# Changes to an antibody Fv against peptide chain release factor 2

Target, peptide chain release factor 2 from an unclassified Colwellia (possibly one domain): MDDSDLDISICKGEYSHIGSVETGVKITHRATGITVSSLKKKSQYTNKVIAMELLEIELSKRLENNV

Starting Fv (chains numbered sequentially; H: marks heavy, L: light, and target residues have no prefix): VH: QVQLVQSGAEVKKPGSSVKVSCKASGGDDDNFAIGWVRQAPGQGLEWVGSVNAYFDYPNYARKFQGRVTITADKSSNIAYMELTSLRFEDTAVYYCARLSRRFDERRFKLGGYYMSVWGQGTTVTVSS VL: QSALTQPPSASGSPGQSVTISCTGTYNDFFGRNYVSWYQQHAGKVPKLMIFENSNRPSGVPDRFSGSKSGNTASLTVSGLQAEDEADYYCSSSRGLNYPIVFGGGTKLTVL

Structure prediction before any mutation:
């Protein structure tokens, strides 16, 4: 899973307020179409880490089901 | 400064169960992941399993699947390892450890887990 | 049975360098697997010495270095000192869905 294979978007998270930086993160793995998001943490950085971990889980499930 | 404090030593009979606790304190716990490692007398380190509290996502070594349950309570910062159907061979010191990993934001790449902080260990003795 | 192979022992005289190997299979080592190294003095808890193949945590002397090439990782202890006498374990990690694997351990003796 390389950064060149990902579409990364910043979006409104649970700590995004009017006039503040958006904290939510959405990631799509281009080759599989798998999309994950993380909205619940205060920092964009922490939401990035969580979204990447979630994508890691979902990709490994996909690989276990395919040959 | 993270510290991990484990519950006290246990003496158990074959066929019974043990549940060891691991309380994390003194750190930023946004990434609460705990691994469990055991060491039988005179032996090396052996991976038991882990839990990531945010995802409630456990992972167990194949040897322990079906006998181990690893859980975490993020609100209290306590992780638990329960091992059932105890055998004499389960006699060991059981360590909890904080699982850490780095994130390379520029490359959008996660590193591997490593055990950055270790608990003091909990001796579990299985004897009749 | 460990999936990672370490020599059971290693030794050196004070001031010398000692290298401890950790060899795995393709599934244990190649690709996105990361190696860490742990030091354990007799009767003590393990301590992280190297993470992500070659990085030292704060407080670990720079005479400890790690590398990984192919299916082999190496821990090198230069300027060997008496307090370096301990057991050393490698481990391999990939991610949440994969168990961590330990080597069998190497007893380092300082002559």
């Amino acid at each position: 899973m390389d950064d060149s294979d990902l579409d990364i978007s910043i979006c409104k998270g649970e700590y995004s307020h009017i006039g503040s930086v958006e904290t939510g993160v959405k990631i799509t793995h281009r080759a599989t179409g798998i999309t994950v998001s993380s909205l619940k943490k205060k920092s964009q950085y922490t939401n990035k880490v969580i979204a990447m971990e979630l994508l890691e889980i979902e990709l490994s499930k996909r690989l276990e089901n395919n040959v | 400064q993270v510290q991990l404090v484990q519950s006290g030593a246990e003496v158990k009979k074959p066929g019974s169960s043990v549940k060891v606790s691991c309380k994390a304190s003194g750190g930023d716990d946004d990434n609460f992941a705990i691994g469990w490692v055991r060491q039988a007398p005179g032996q090396g380190l052996e991976w038991v399993g882990s839990v990531n509290a945010y995802f409630d996502y456990p992972n167990y070594a194949r040897k322990f699947q079906g006998r181990v349950t690893i859980t975490a309570d993020k609100s209290s910062n306590i992780a638990y390892m329960e091992l059932t159907s105890l055998r004499f061979e389960d006699t060991a010191v059981y360590y909890c450890a904080r699982l850490s990993r780095r994130f390379d934001e520029r490359r959008f790449k996660l590193g591997g887990y490593y055990m950055s902080v270790w608990g003091q260990g909990t001796t579990v003795t299985v004897s009749s | 049975q460990s999936a990672l192979t370490q020599p059971p022992s290693a030794s050196g005289s004070p001031g010398q360098s000692v290298t401890i190997s950790c060899t795995g299979t393709y599934n244990d080592f190649f690709g996105r697997n990361y190696v860490s190294w742990y030091q354990q003095h007799a009767g003590k808890v393990p301590k992280l010495m190297i993470f992500e193949n070659s990085n030292r945590p704060s407080g670990v002397p720079d005479r400890f270095s790690g590398s990984k090439s192919g299916n082999t990782a190496s821990l090198t202890v230069s300027g060997l000192q008496a307090e370096d006498e301990a057991d050393y374990y490698c481990s391999s990690s990939r991610g949440l869905n994969y168990p961590i694997v330990f080597g069998g351990g190497t007893k380092l003796t300082v002559l």

All structures and effects on binding here are model predictions, untested by experiment.

## Trial 1: H:Asp30Trp, H:Arg101Ile, H:Arg107Lys

H:Asp30Trp, H:Arg101Ile and H:Arg107Lys together leave predicted binding about level. In CDR-H3, isoleucine gives up the salt bridges from H:Arg101 to Glu53 and Glu56, and H:Lys107 loses a faint touch on Asp3. In CDR-H1, H:Trp30 gains a backbone hydrogen bond to Lys41, while H:Asp29 engages Lys41 and Lys42. Gains and losses may cancel. The starting sequence remains the working design.

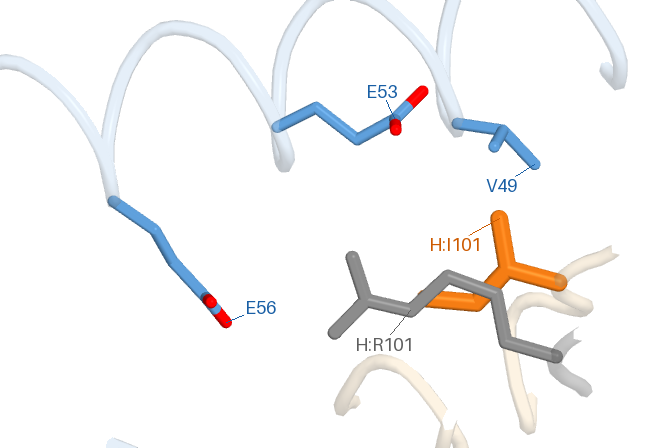
H:Arg101Ile beside Val49, Glu53 and Glu56, with the old side chain gray, the new one orange and target residues blue. In every panel, a dashed line is a polar contact in that particular model; the description keeps to bonds found in a majority of the models.

## Trial 2: H:Leu110Gly

H:Leu110Gly makes a far poorer predicted binder. This CDR-H3 leucine rests against Met52 and Glu53 on a target helix, and without it the model cannot place the antibody reliably. Glycine probably both leaves a hydrophobic gap and loosens the loop, so the leucine stays.

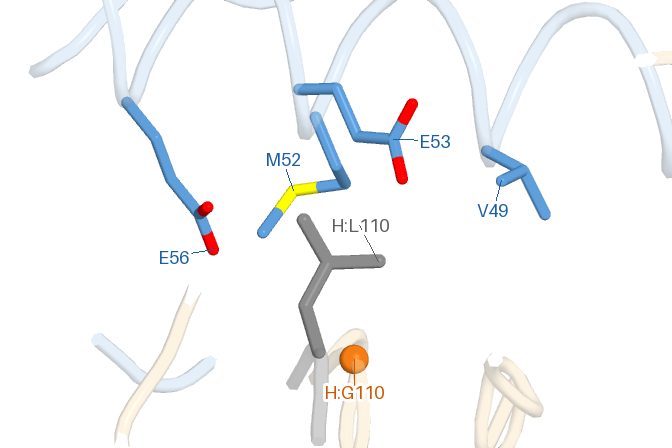
H:Leu110Gly with Val49, Met52, Glu53 and Glu56.

## Trial 3: H:Pro58Thr, L:Arg32Lys, L:Leu96Ser, L:Asn97Ala

With H:Pro58Thr, L:Arg32Lys, L:Leu96Ser and L:Asn97Ala, the prediction hardly moves. In CDR-L3, L:Ser96 keeps the leucine's contacts with Glu56 and Ile57 and adds a hydrogen bond to Glu56, perhaps offsetting the one to Ser60 lost with L:Asn97. The other two positions have little or no contact. None of the changes is kept.

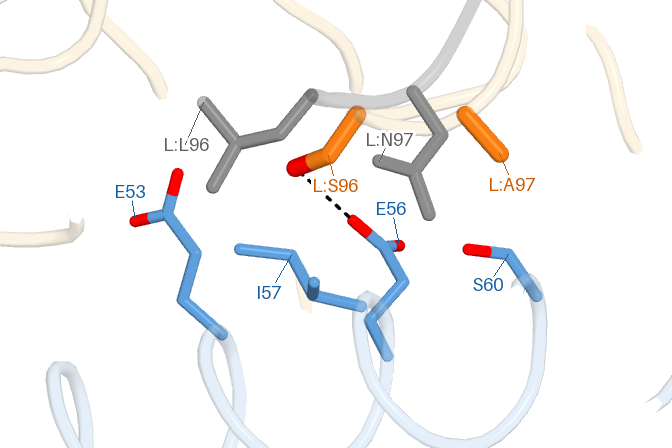
L:Leu96Ser and L:Asn97Ala with Glu53, Glu56, Ile57 and Ser60.

## Trial 4: H:Phe103Trp, H:Tyr113Arg, L:Asn97Phe

The combination of H:Phe103Trp, H:Tyr113Arg and L:Asn97Phe comes out behind in the prediction and is dropped. Tryptophan retains Tyr45, Lys48 and Met52 but loses Val49, and neighboring H:Glu105 and H:Phe108 shed packing, suggesting that the larger ring crowds CDR-H3. However, L:Phe97 also forfeits the Ser60 hydrogen bond, and H:Arg113 loses a light touch on Glu53, so the cause is unresolved.

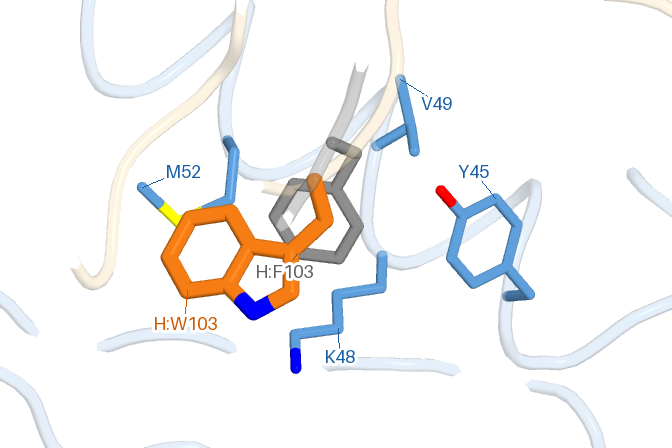
H:Phe103Trp with Tyr45, Lys48, Val49 and Met52.

## Trial 5: L:Arg94Pro

L:Arg94Pro yields a better predicted binder and enters the working design. The CDR-L3 arginine only grazes Glu56 and proline makes no lasting contact, so the benefit seems indirect. L:Arg32 now forms a salt bridge with Glu56, H:Leu110 packs against that glutamate, and H:Arg107 bonds to Asp3 backbone to backbone, although L:Leu96 loses its hydrogen bond to Glu56. Proline may stiffen the loop or make room for the other arginine.

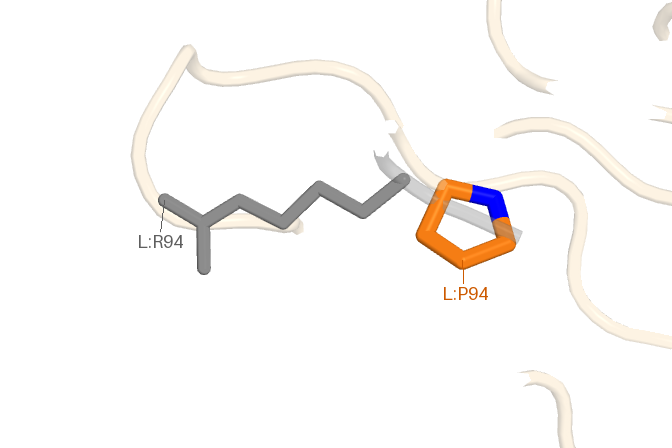
L:Arg94Pro, with no target residue near enough to draw.

## Trial 6: H:Tyr57Met

The prediction puts H:Tyr57Met behind the working design, so tyrosine stays. Both side chains reach Ile57 from CDR-H2, but H:Arg107 and H:Phe108 lose their contacts with Asp3, and H:Lys74 approaches the like-charged Lys41. A rigid ring may hold the antibody's orientation better than flexible methionine does.

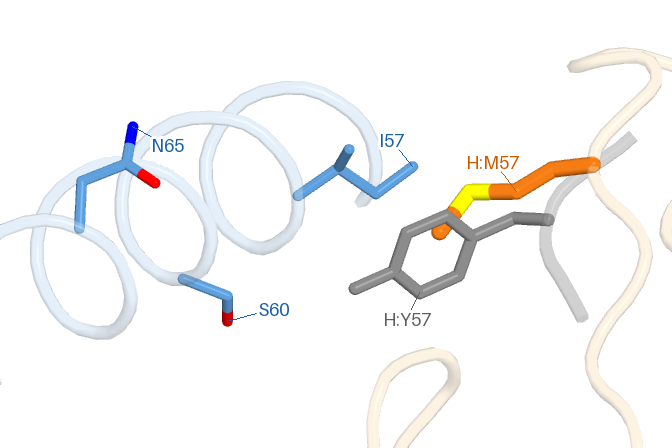
H:Tyr57Met with Ile57, Ser60 and Asn65.

## Trial 7: H:Arg101Ser, H:Leu110Phe, L:Gly95Tyr

Combining H:Arg101Ser, H:Leu110Phe and L:Gly95Tyr gives a much poorer predicted binder, with no trustworthy binding position, and the set is discarded. Serine cannot replace the salt bridges to Glu53 and Glu56, phenylalanine may not fit leucine's place against Met52, and tyrosine could distort CDR-L3. Since trial 1 tolerates losing H:Arg101, the two enlargements are plausible suspects, though neither is isolated.

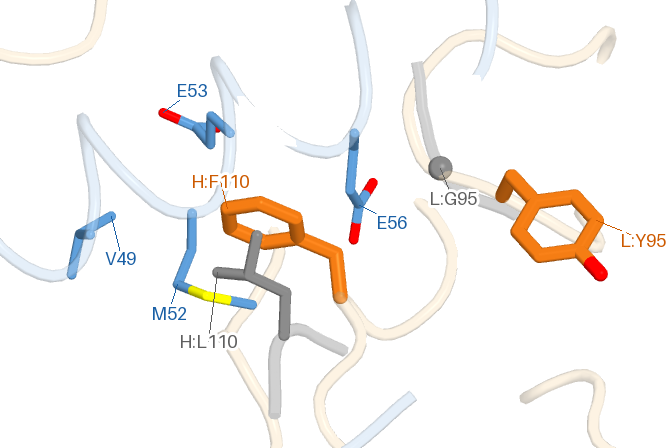
H:Leu110Phe and L:Gly95Tyr, laid onto the earlier design's pose, with Val49, Met52, Glu53 and Glu56.

## Trial 8: H:Asp30Thr, H:Tyr57Thr, L:Phe29Ile

H:Asp30Thr, H:Tyr57Thr and L:Phe29Ile produce a poorer predicted binder and are not retained. H:Thr30 keeps the backbone hydrogen bond to Lys41 but leaves Thr46, while L:Ile29 holds Leu63 and adds Ser60. Short H:Thr57 no longer reaches Ile57, which fits the preference for tyrosine in trial 6 without proving it responsible here.

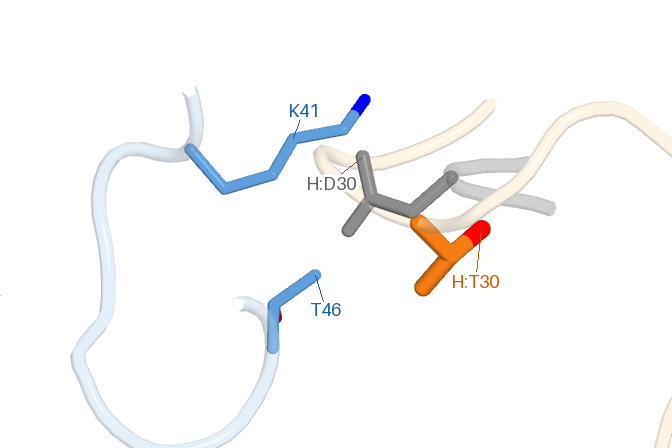
H:Asp30Thr with Lys41 and Thr46.

## Trial 9: H:Phe55Leu, H:Phe103Met, L:Phe30Gln

Together, H:Phe55Leu, H:Phe103Met and L:Phe30Gln fall far behind in the prediction. H:Leu55 loses Ile50, H:Met103 loses Val49 and Met52, and polar L:Gln30 in CDR-L1 gives up Met1, Glu56 and Leu59. Each replacement uncovers hydrophobic target surface, so the cost may be cumulative. All three phenylalanines stay.

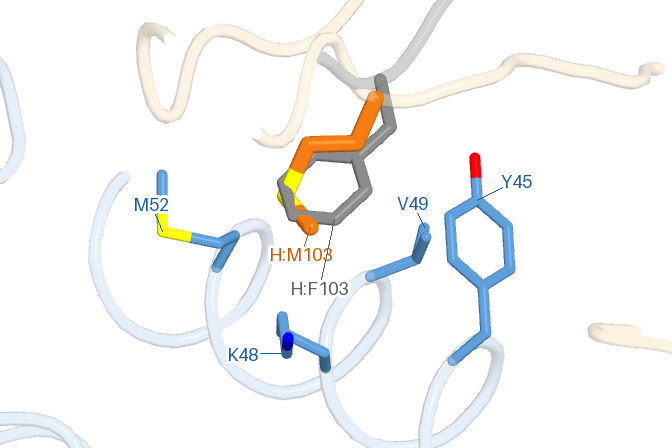
H:Phe103Met with Tyr45, Lys48, Val49 and Met52.

## Trial 10: H:Glu105Asp, H:Arg106Glu, H:Arg107Pro, L:Phe30Tyr

A far poorer predicted binder results from H:Glu105Asp, H:Arg106Glu, H:Arg107Pro and L:Phe30Tyr, and all are dropped. Shorter H:Asp105 keeps the Lys48 salt bridge but stops packing on Tyr45 and Lys48. H:Glu106 loses a marginal contact with Asp3, and H:Pro107, which has no backbone NH, loses the hydrogen bond there. L:Tyr30 no longer packs on Glu56. Weakened contacts at H:Phe103, H:Lys109 and H:Leu110 suggest a broadly disturbed CDR-H3.

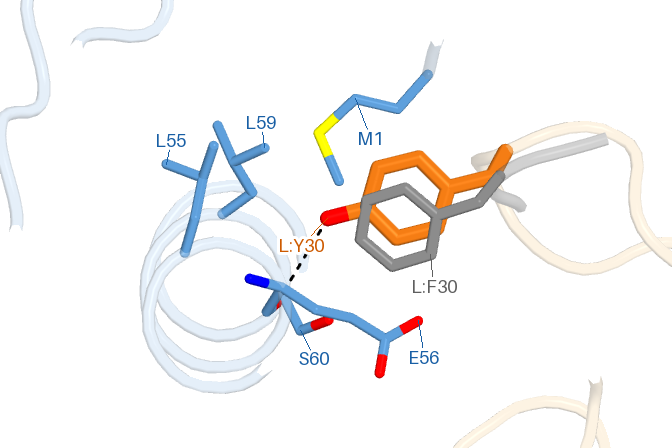
L:Phe30Tyr with Met1, Leu55, Glu56, Leu59 and Ser60.

## Trial 11: H:Tyr54Asn, H:Phe108Trp, L:Asn97Thr

H:Tyr54Asn, H:Phe108Trp and L:Asn97Thr roughly tie with the working design in the prediction and are not adopted. H:Asn54 trades packing on Lys41 for a hydrogen bond and keeps Ile50. H:Trp108 loses Leu6 but still meets Asp3, Ile8, Ile27, Lys48 and Met52, so this site between strands and helix appears to accept a larger ring. L:Thr97 preserves the Ser60 hydrogen bond.

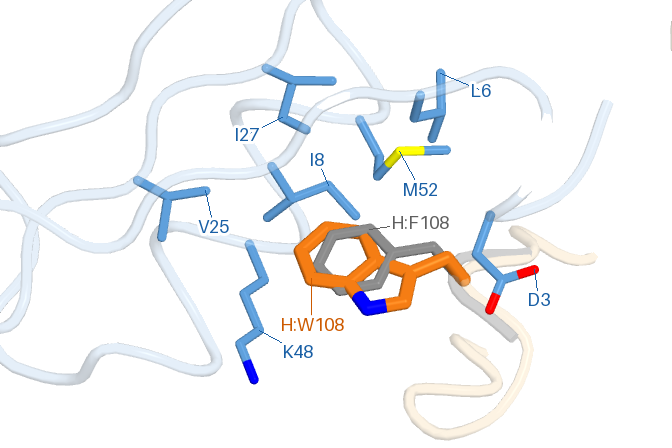
H:Phe108Trp with Asp3, Leu6, Ile8, Val25, Ile27, Lys48 and Met52.

## Trial 12: L:Phe30Leu, L:Asn97Ala, L:Pro99Arg

With L:Phe30Leu, L:Asn97Ala and L:Pro99Arg, the variant comes out ahead in the prediction and becomes the working design. L:Leu30 keeps Met1 and Glu56 but loses Leu59, L:Ala97 bonds to Ser60 through its backbone, and position 99 stays clear of the target. H:Tyr57 gains a hydrogen bond to Ser60 and packing on Lys61, and L:Phe29 reaches Glu56. CDR-L3 may have resettled, but no single change can be credited.

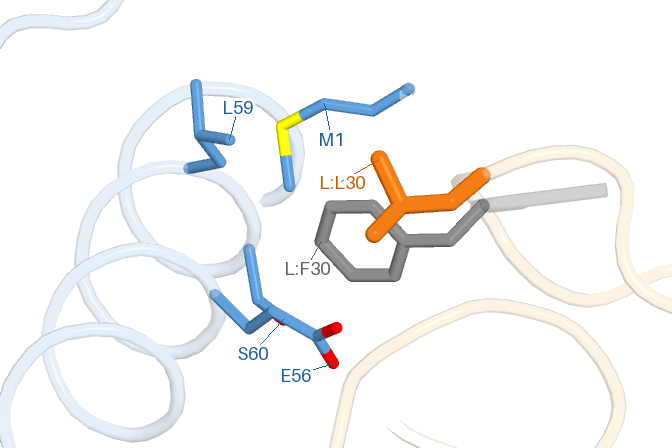
L:Phe30Leu with Met1, Glu56, Leu59 and Ser60.

## Trial 13: H:Ser116Asp, L:Phe29Asn, L:Ala97Ser

H:Ser116Asp, L:Phe29Asn and L:Ala97Ser make a poorer predicted binder and are set aside. Small, polar L:Asn29 abandons the ring's packing on Glu56, Leu59, Ser60 and Leu63, probably the main cost. L:Ser97 also loses the backbone bond to Ser60, and H:Arg101 its salt bridge to Glu53. Neither residue at heavy position 116 engages the target.

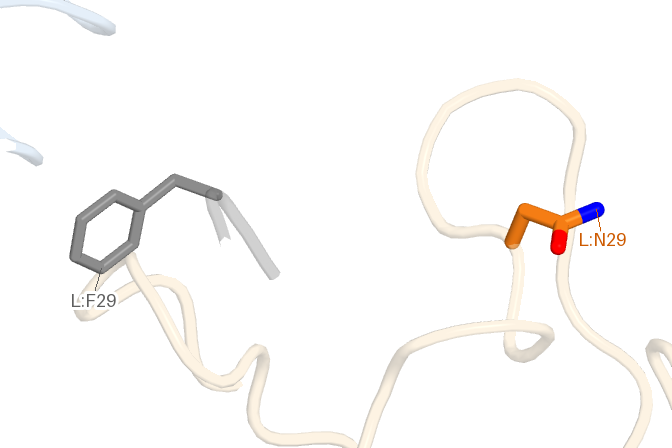
L:Phe29Asn, with the old binder laid onto the new pose and no target residue near enough to draw.

## Trial 14: H:Arg106Glu

H:Arg106Glu leaves predicted binding essentially unchanged and is not kept. Either side chain merely brushes Asp3, which probably explains why reversing the charge matters so little. H:Tyr57 loses its Ser60 hydrogen bond without evident cost. This change alone is therefore unlikely to explain trial 10.

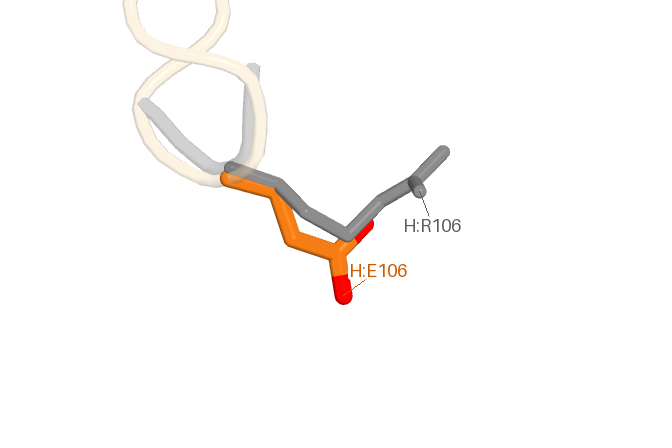
H:Arg106Glu, with no target residue close enough to show.

## Trial 15: H:Phe55Gly, H:Arg107Phe, L:Leu30Met

The prediction places H:Phe55Gly, H:Arg107Phe and L:Leu30Met behind the working design, which stands. Glycine removes the CDR-H2 ring from Ile50, Glu53, Leu54 and Ile57, while L:Met30 loses Met1 and Glu56. H:Phe107 keeps the backbone bond to Asp3, so that bond does not need arginine. H:Tyr57 picks up Leu54, perhaps partly filling the gap and making this setback smaller than that of trial 9.

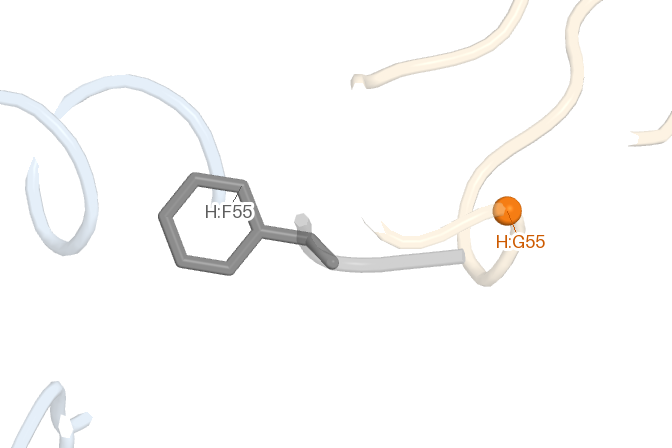
H:Phe55Gly, with the old binder laid onto the new pose and no target residue close enough to show.

## Trial 16: H:Pro58Ala, H:Lys109Arg, L:Leu30Phe, L:Tyr34Glu

H:Pro58Ala, H:Lys109Arg, L:Leu30Phe and L:Tyr34Glu give a better predicted binder and are carried forward. The restored L:Phe30 regains Leu59 and adds a backbone hydrogen bond with Met1. H:Tyr57 switches its hydrogen bond from Ser60 to Glu64, and L:Ala97 packs on Ile57. H:Arg109 only skims Met1 and Asp2, where lysine packed on Asp2. The other two changes make no steady contact but could act through loop shape, so the credit remains undivided.

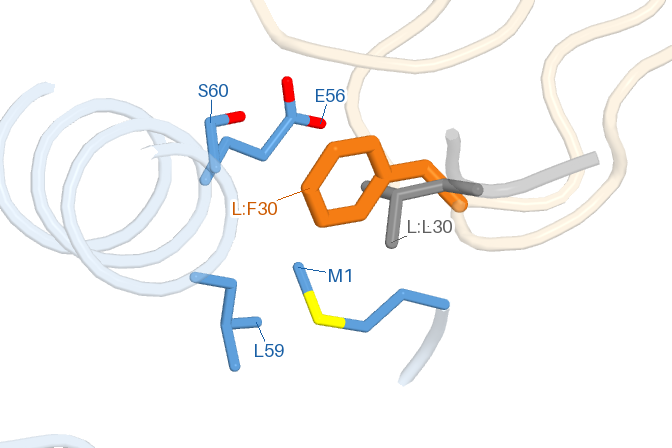
L:Leu30Phe with Met1, Glu56, Leu59 and Ser60.

## Trial 17: H:Arg106Glu

On the updated working design, H:Arg106Glu comes out about even in the prediction. Both residues again sit at the fringe of Asp3, suggesting little preference for charge here. Arginine stays.

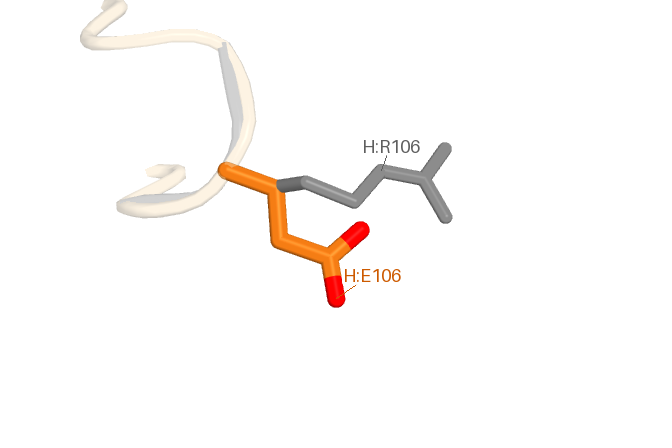
H:Arg106Glu, with no target residue within drawing range.

## The resulting design

The best design overall, from trial 16, is a far better predicted binder than the start and has a confidently modelled interface. It carries H:Pro58Ala, H:Lys109Arg, L:Tyr34Glu, L:Arg94Pro, L:Asn97Ala and L:Pro99Arg.

Final sequence: VH: QVQLVQSGAEVKKPGSSVKVSCKASGGDDDNFAIGWVRQAPGQGLEWVGSVNAYFDYANYARKFQGRVTITADKSSNIAYMELTSLRFEDTAVYYCARLSRRFDERRFRLGGYYMSVWGQGTTVTVSS VL: QSALTQPPSASGSPGQSVTISCTGTYNDFFGRNEVSWYQQHAGKVPKLMIFENSNRPSGVPDRFSGSKSGNTASLTVSGLQAEDEADYYCSSSPGLAYRIVFGGGTKLTVL

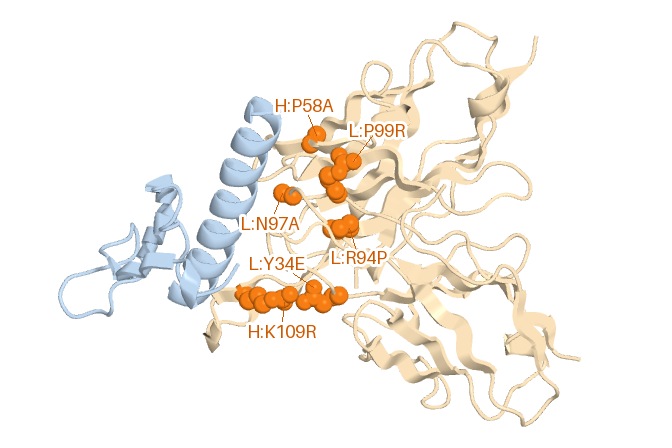
The whole final complex, with the target pale blue, the binder pale orange and side chains that differ from the start as orange spheres.

## What the target wants

The predictions favor hydrophobic cover along the helical face from Tyr45 to Glu64. H:Leu110 sits on Met52, and H:Phe103 spans Tyr45 to Met52. H:Phe55 and H:Tyr57 supply rings around Ile50, Leu54 and Ile57, while L:Phe29 and L:Phe30 cover Leu59, Leu63 and Met1. Heavy position 108 suits phenylalanine or tryptophan against Ile8 and Ile27.

Complementary charges accompany this packing: H:Arg101 with Glu53 and Glu56, L:Arg32 with Glu56, H:Glu105 with Lys48, and H:Asp30 with Lys41, though not every pair appears essential. In CDR-L3, the model favors proline at 94 and accommodates alanine at 97, whose backbone bonds to Ser60.

On their own, glycine at heavy position 110 and methionine at heavy position 57 weaken predicted binding. Combined changes also argue against small or polar replacements for H:Phe55, L:Phe29 and L:Phe30, and for caution with H:Phe103 and with proline at heavy position 107.